# Fitting a nanobody to the helical face of a DUF4145 protein

How can a nanobody cover exposed hydrocarbon without stranding the polar groups around it? That is the problem posed by this site on a DUF4145 domain-containing protein from an unclassified Methylobacterium. Its helices present leucine, valine and methionine beside charged and hydrogen-bonding side chains, and any polar group that is buried gives up its bonds to water. Every structure and effect described here is a computed prediction, with no binding measurements behind it.

Target sequence: MDTDVAQGYLGKRRDALHATLFREDELGIVIRGHIHVEHELIDFIRMMISPPEILSALDLDYKDKCKLASALGLHKALQAPLKFAGSYRNRFAHNLGVDITQQDADNFHSALLLKGREYFEHSYHMVYPCSTKRNDFWEIKQIEPRNRIVSYFLLLWGGLAVATLEAKTKIEGVKELSPGSIPAGGVVDEGVTQ

Starting nanobody: EVQLQESGGGLVQAGGSLRLSCAASGRTSLITGFGWFRQAPGKEREFVAEISRSGGSTYYADSVKGRFTISRDNAKNTVYLQMNSLKPEDTAVYYCAAWNKYAPFIPYWGQGTQVTVSS

Structure prediction before any mutation:
């Protein structure tokens, strides 16, 4: 029953992240965008493990965190964009004079939309819900590449934040059903606990 | 998490009409819009229509424009596809989709409902 509270909290965090990235130069967009994505990835993993503090003791790098999140049930649609974000951050961290290009934005877009690119092109306003004015430009490639990259970091962030919210709901439901919830000594067969 | 349940599919003669329904349940406050897609045998799933949460904006594929109308009931989290002047080419499994405001690139999908248009 915290859906309206959770929506307000997620909305405030998304707006703050958008404002932060919008003020950055191109290096800042990519580096800070990735920092926020990794932070949400960490939050997802911590929600799924017990005790959550063990994550920092494992000293995992970003790539290992992505693998662990996948093993913990993170939606497979997030795998490619998480990989792109890490590789993209590394390119900016290790190379002088790198600019954000339309090809970068196309690659990030493709990673987010593995096999459903036309769905997002037809639903353009759904891809840019908070940062894009409704306008006459329906072709995504007419948007400046840095603005596309900001939007794609926001989408990846949102996917992780929603995944954490949905995982929390499932865990809380299982706990509510587990204590004293298995009738007549039986293990819940097909239900919540499986 | 959001569950979508389509209904209203069936067999209809060419020139006829059919109305599909899609009921959304669960954490629906995060839904920002709904859509209909279809998949004919041997073809990729294709966009049919979409509607914003408020119902104020609608979009249609060219192949259905003027014949199909998407609408929703604001109180029920239910979206409709009114299909008129049906053609054999409209034969497909029709899927409802819903987009989460923060992760629209991972839509929720229904299980689909068969629409068959006979000559």
């Amino acid at each position: 029953m915290d859906t309206d509270v959770a929506q307000g909290y997620l909305g405030k965090r998304r707006d703050a992240l958008h404002a932060t990235l919008f003020r950055e130069d191109e290096l800042g967009i990519v580096i800070r965008g990735h920092i926020h994505v990794e932070h949400e990835l960490i939050d997802f993993i911590r929600m799924m493990i017990s005790p959550p503090e063990i994550l920092s003791a494992l000293d995992l790098d970003y790539k290992d965190k992505c693998k662990l999140a996948s093993a913990l049930g993170l939606h497979k649609a997030l795998q490619a964009p998480l990989k792109f974000a890490g590789s993209y951050r590394n390119r900016f961290a290790h190379n002088l004079g790198v600019d954000i290009t339309q090809q970068d934005a196309d690659n990030f877009h493709s990673a987010l939309l593995l096999k459903g690119r036309e769905y997002f092109e037809h639903s353009y306003h759904m891809v840019y819900p908070c940062s894009t004015k409704r306008n006459d430009f329906w072709e995504i490639k007419q948007i400046e590449p840095r603005n596309r990259i900001v939007s794609y970091f926001l989408l990846l962030w949102g996917g992780l934040a929603v995944a954490t919210l949905e995982a929390k709901t499932k865990i809380e439901g299982v706990k509510e059903l587990s204590p004293g919830s298995i009738p007549a000594g039986g293990v819940v067969d097909e239900g919540v606990t499986q | 998490e959001v569950q979508l349940q389509e209904s209203g599919g069936g067999l209809v003669q060419a020139g006829g009409s059919l109305r599909l329904s899609c009921a959304a349940s669960g954490r629906t406050s995060l839904i920002t819009g709904f859509g209909w897609f279809r998949q004919a045998p041997g073809k990729e799933r294709e966009f049919v229509a979409e509607i914003s949460r408020s119902g104020g904006s609608t979009y249609y594929a060219d192949s259905v424009k003027g014949r199909f109308t998407i609408s929703r009931d604001n109180a029920k989290n239910t979206v409709y596809l009114q299909m008129n002047s049906l053609k054999p080419e409209d034969t497909a499994v029709y899927y409802c989709a819903a987009w989460n405001k923060y992760a629209p690139f991972i839509p929720y999908w229904g299980q689909g409902t068969q629409v068959t248009v006979s000559s």

Numbering is sequential along each chain, rather than following an antibody scheme. All replacements are in the nanobody, and each mutant is compared with the parent sequence, meaning the best design up to that point.

## Y to K at position 108

Exchanging this CDR3 tyrosine for lysine is predicted to be strongly deleterious. Y108 hydrogen-bonds to target E166. Lysine might seem a natural partner for glutamate, but the mutant has no reliable binding pose. A rigid ring may position its hydrogen-bond donor better than a flexible chain can.

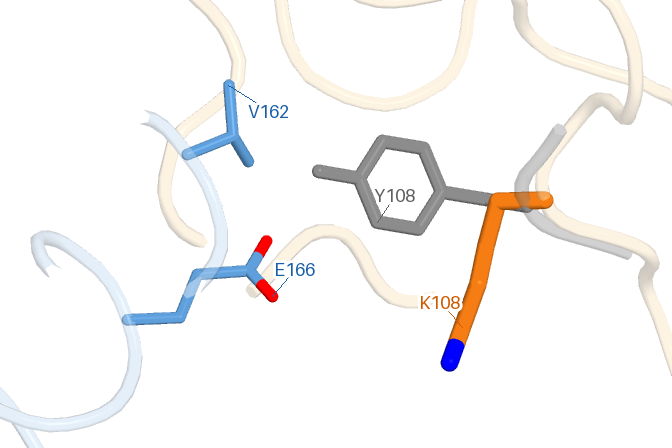
Y to K at position 108, overlaid on the parent pose near target V162 and E166, with the old side chain gray, the new one orange and target residues blue. Dashes in these pictures mark polar contacts in a single prediction; the text follows the consensus of the predictions, so the two can differ.

## R to L at position 27, S to Y at 29, E to F at 50 and Y to D at 102

Predicted affinity decreases sharply with these four replacements. In the parent, CDR1 residue R27 lies against target L165 and hydrogen-bonds to T169, while S29 touches target T3. E50 in CDR2 hydrogen-bonds to target S123. Y102 in CDR3 rests on target L10, G11 and R14 and bonds to the backbone of Q7 and G11. Several polar anchors are altered at once and no convincing pose remains, so the blame cannot be apportioned.

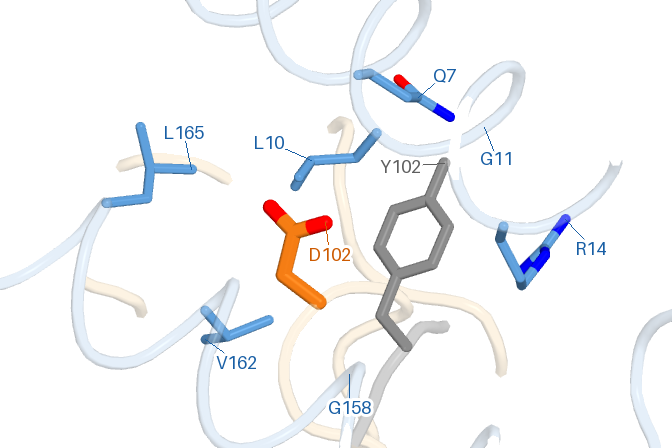
Y to D at position 102, overlaid on the parent pose near target Q7, L10, G11 and R14.

## S to A at position 29 and G to R at 33

This CDR1 mutant is far inferior by the score. Nanobody S29 contacts target T3, and G33 only grazes target M126. The mutant cannot be placed with confidence. Arginine may be poorly suited to the space beside methionine, although the lost serine hydroxyl could also matter.

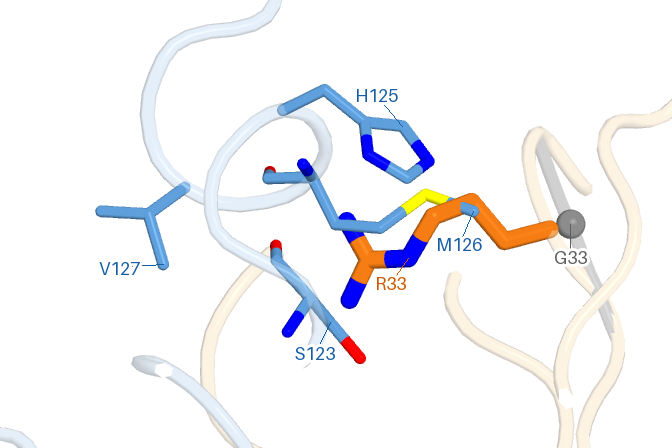
G to R at position 33, overlaid on the parent pose near target S123, H125, M126 and V127.

## I to K at position 106

Lysine at this CDR3 position causes a large decrease in predicted affinity. I106 sits against target H75, A77 and L78, and the mutant finds no dependable pose. A likely reason is that this largely nonpolar patch offers a charged amine little in return for shedding water.

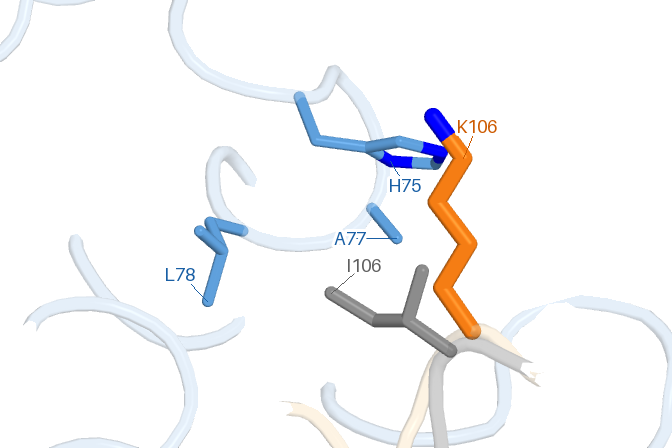
I to K at position 106, overlaid on the parent pose near target H75, A77 and L78.

## N to R at position 100 and F to W at 105

Together, these CDR3 replacements are predicted to be deleterious. Position 100 trades contact with target V162 for a salt bridge to E166. F105 lies among target L78, L112, L155 and G159; W105 keeps the three leucines, reaches A77 and L114, and hydrogen-bonds to the L155 backbone.

However, the pose shifts. Nanobody W99 gains contact with target H122, but R27 loses target L165 and its hydrogen bond to T169, which it now merely touches. Attractive local contacts may thus carry a cost elsewhere. The parent sequence is kept.

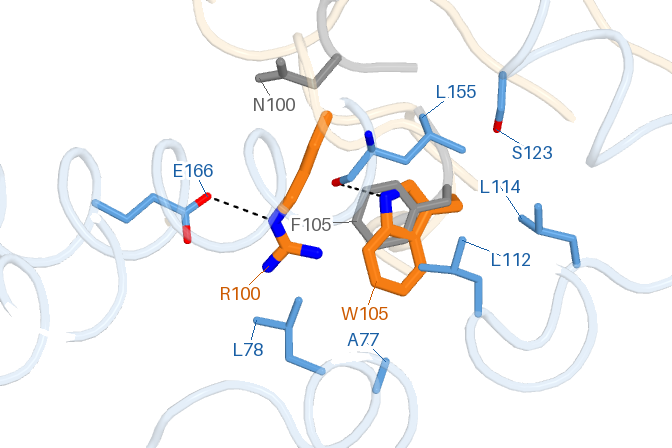
F to W at position 105 and N to R at 100, with target A77, L78, L112, L155 and E166.

## W to Q at position 99

The glutamine mutant is much inferior by the score. W99 in CDR3 covers target S123 and M126, and without it the pose is uncertain. A small polar amide probably cannot stand in for the broad face of an indole.

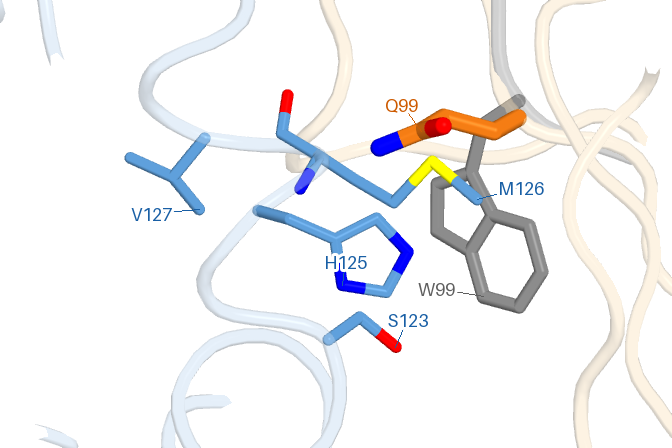
W to Q at position 99, overlaid on the parent pose near target S123, H125, M126 and V127.

## G to R at position 33 and K to R at 101

Predicted affinity decreases steeply for this pair. G33 barely reaches target M126, and K101 in CDR3 just brushes target Q7, so lost contacts hardly explain the absence of a credible pose. R33 is common to two such mutants and is the natural suspect, though it is not tested alone.

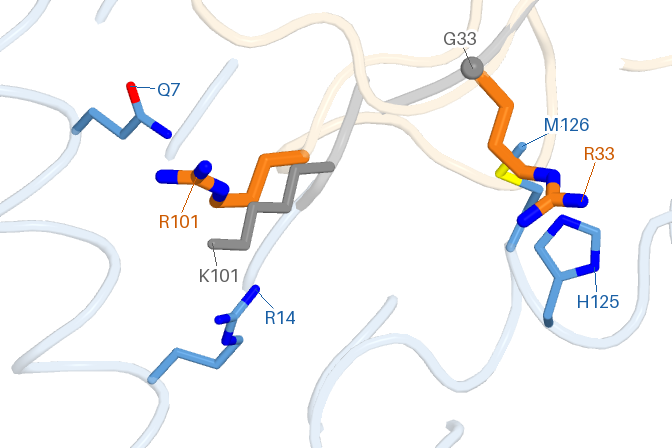
K to R at position 101 and G to R at 33, overlaid on the parent pose near target Q7, R14, H125 and M126.

## Y to Q at position 59, K to E at 101, Y to E at 102 and F to L at 105

This combination is predicted to be highly deleterious. Y59 in CDR2 and K101 make only glancing contacts, with target R134 and Q7 respectively. By contrast, Y102 lies along the target helix bearing L10 and G11, and F105 occupies the target's leucine cluster. The mutant has no trustworthy pose, plausibly because it loses both of these rings while adding two negative charges.

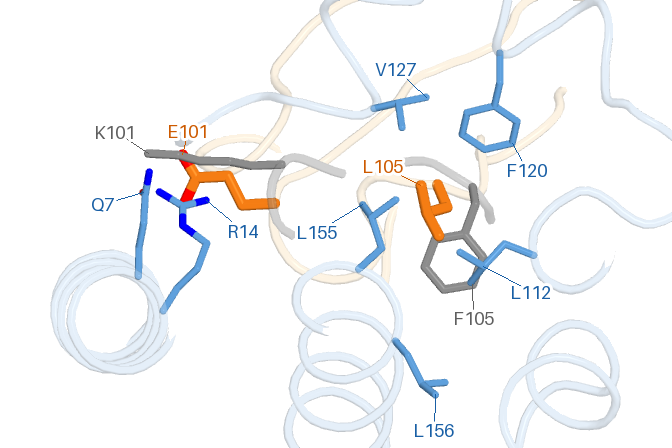
F to L at position 105 and K to E at 101, overlaid on the parent pose near target Q7, R14, L112, L155 and L156.

## S to H at position 29 and P to L at 104

Predicted affinity increases with these two replacements. Where S29 simply touches target T3, H29 bonds to it through the backbone and also contacts and hydrogen-bonds to target T169. In CDR3, P104 lies against target F120, M126 and L155; L104 keeps M126, adds S123 and forms a backbone hydrogen bond to Y119.

The pose moves, bringing nanobody L30 onto target L165 and E166, and T32 onto target Q7. R27 lets go of target L165 and T169, and Y102 loses its bond to the target Q7 backbone. The rearranged CDR1 may account for the gain, but neither replacement is isolated. This mutant becomes the parent sequence.

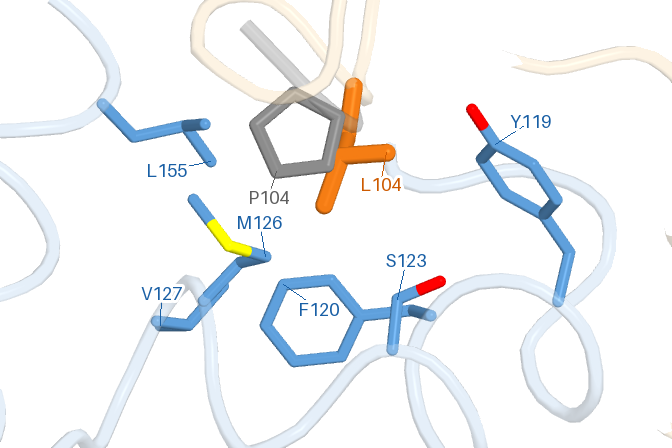
P to L at position 104, with target Y119, F120, S123, M126 and L155.

## N to P at position 100, Y to R at 102, L to W at 104 and F to Y at 105

By the score, this CDR3 mutant is markedly inferior. In the parent, N100 meets target V162, Y102 spans target L10, G11, R14 and M126, L104 contacts target S123 and M126, and F105 sits among the target's leucines. No well-defined pose emerges. Proline may distort the loop, arginine may repel target R14, or the new hydroxyl may be buried without a partner.

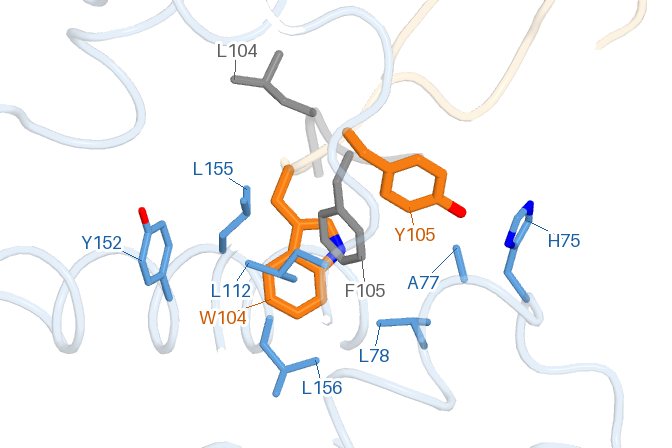
F to Y at position 105 and L to W at 104, overlaid on the parent pose near target A77, L78, L112, L155 and L156.

## I to T at position 31, Y to Q at 59, F to M at 105 and Y to E at 108

These replacements bring a large decrease in predicted affinity. I31 in CDR1 scarcely touches target T3, whereas Y59 now rests on target H122. The mutant also gives up the F105 ring in the leucine cluster and the Y108 hydrogen bond to target E166, and its placement is unreliable. Repulsion between the new glutamate and target E166 is one possible contributor.

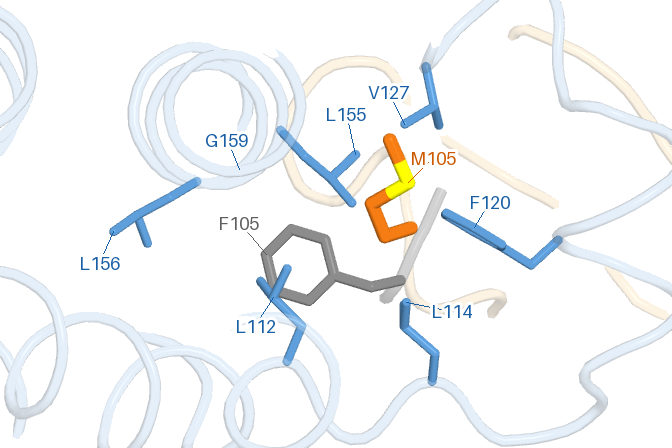
F to M at position 105, overlaid on the parent pose near target L112, L155, L156 and G159.

## H to L at position 29, G to Y at 33, Y to S at 59 and F to W at 105

This set is predicted to be beneficial. L29 gives up the histidine's contacts with target T169, but lies along M1, D2 and T3 and keeps the backbone bond to T3. Position 33 has no steady contact before or after, and S59 loses the tyrosine's contact with target H122. Nanobody F47 and K101 also lose contact with target E118 and M126, respectively.

W105 retains target L78, L112 and L155, exchanges L156 and G159 for A77 and P81, and hydrogen-bonds to the L155 backbone. Indole offers both a wide nonpolar surface and an NH donor, which may suit this pocket. Yet W105 also appears in the inferior mutant with R100, so it cannot take sole credit. All four replacements enter the parent sequence.

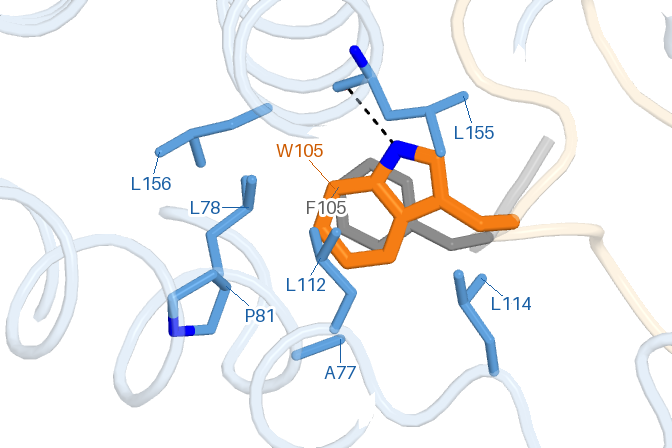
F to W at position 105, with target A77, L78, P81, L112 and L155.

## I to F at position 106

Phenylalanine here decreases predicted affinity. In this parent I106 contacts target L78, and F106 adds H75, A77 and G159. Elsewhere, nanobody L30 gains target T3 and Q7, and K101 regains target M126. However, L29, T32 and L104 lose target D2, Q7 and M126, respectively. The larger ring may unsettle the rest of the interface, so isoleucine stays.

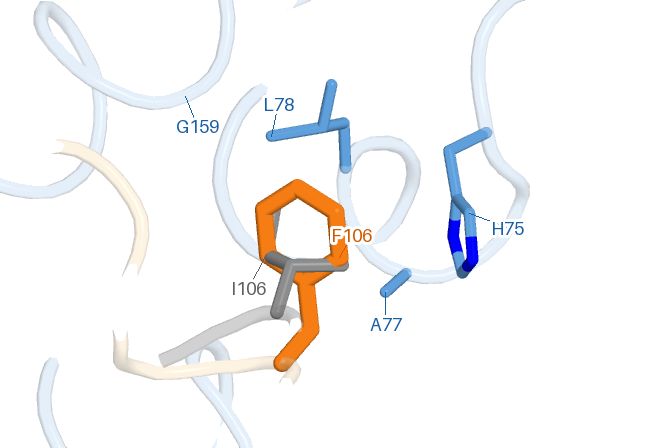
I to F at position 106, with target H75, A77, L78 and G159.

## L to P at position 104

Restoring proline gives a mutant that is superior by the score. L104 contacts target Y124 and M126 in this parent, while P104 sits on target S123 and L155. Proline restricts the backbone and may help hold neighboring W105 in its pocket. Evidently a replacement can arrive in a favorable pair without being the best choice in a later background. P104 is carried forward.

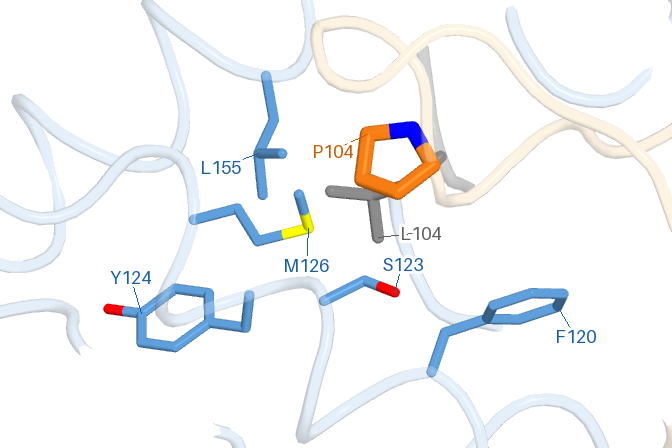
L to P at position 104, with target S123, Y124, M126 and L155.

## I to H at position 106

Histidine at this position is predicted to be deleterious. I106 now touches target H75 and L78, but H106 keeps only H75. New contacts from nanobody L30 to target V162 and from P107 to target Y119 do not compensate. Taken with the lysine and phenylalanine mutants, this suggests a preference for a compact aliphatic side chain.

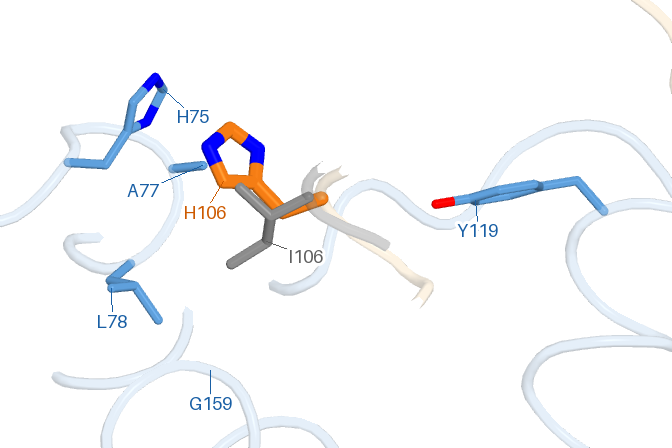
I to H at position 106, with target H75, A77, L78, Y119 and G159.

## L to G at position 30 and P to E at 107

Predicted affinity decreases greatly for this pair. L30 in CDR1 rests on target L165 and E166, whereas G30 only skims V162 and E166. In CDR3, P107 has no steady contact, while E107 reaches target Y119, as P104 now does too. Nanobody L29 loses target D2 and its backbone bond to T3, and A103 loses target V162. Removing the leucine probably loosens CDR1, and removing the proline may loosen CDR3. The parent sequence stands.

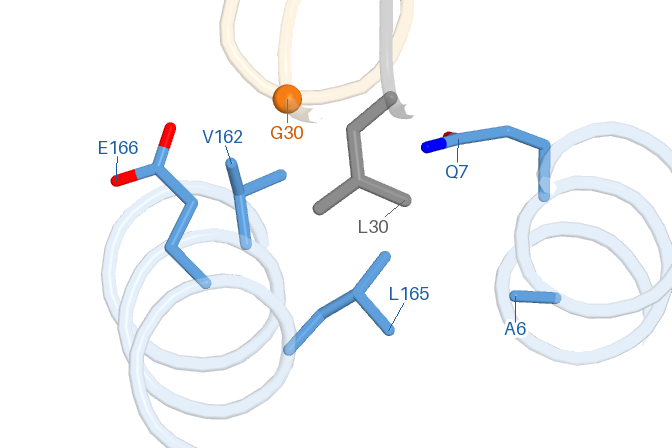
L to G at position 30, with target A6, Q7, V162, L165 and E166.

## The resulting design

The best design overall is far superior to the start by the score, and its interface is predicted with confidence. Its net replacements are S to L at position 29, G to Y at 33, Y to S at 59 and F to W at 105.

Final nanobody: EVQLQESGGGLVQAGGSLRLSCAASGRTLLITYFGWFRQAPGKEREFVAEISRSGGSTSYADSVKGRFTISRDNAKNTVYLQMNSLKPEDTAVYYCAAWNKYAPWIPYWGQGTQVTVSS

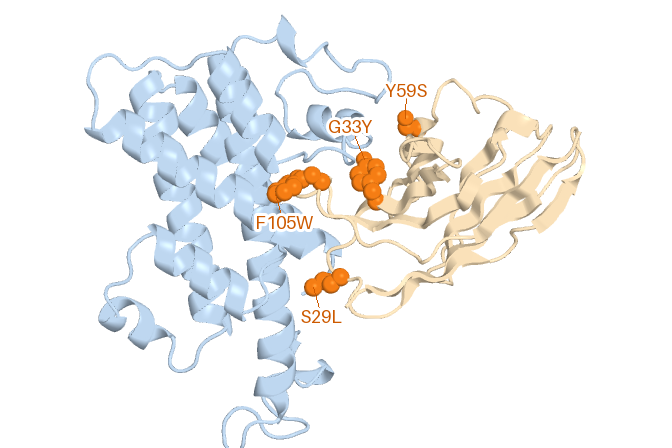
The whole final complex, with the target pale blue, the nanobody pale orange and side chains that differ from the start as orange spheres.

## What the predictions favor

CDR3 carries much of the modelled interface. The predictions favor an aromatic at position 105 in the pocket lined by target L78, L112 and L155, with tryptophan also bonding to the L155 backbone. Beside it they favor proline at 104 and isoleucine at 106. The W99 indole belongs by target H122 and the Y108 hydroxyl by target E166. The best designs also keep Y102 along target L10, G11 and R14, though it is never varied alone.

In CDR1, the favored design places leucines at 29 and 30 against target D2, T169, L165 and E166, with Y33 on target M126. Nanobody framework residues F37 and W109 cover target Y119, and F47 meets target H122.

The predictions argue against lysine at 106 or 108, phenylalanine or histidine at 106, and glutamine at 99. Arginine at 33, charged residues at 102 and glycine at 30 also warrant caution, although they appear only in combinations. Overall, the predictions favor well-fitted nonpolar side chains and precisely placed hydrogen bonds over added charge.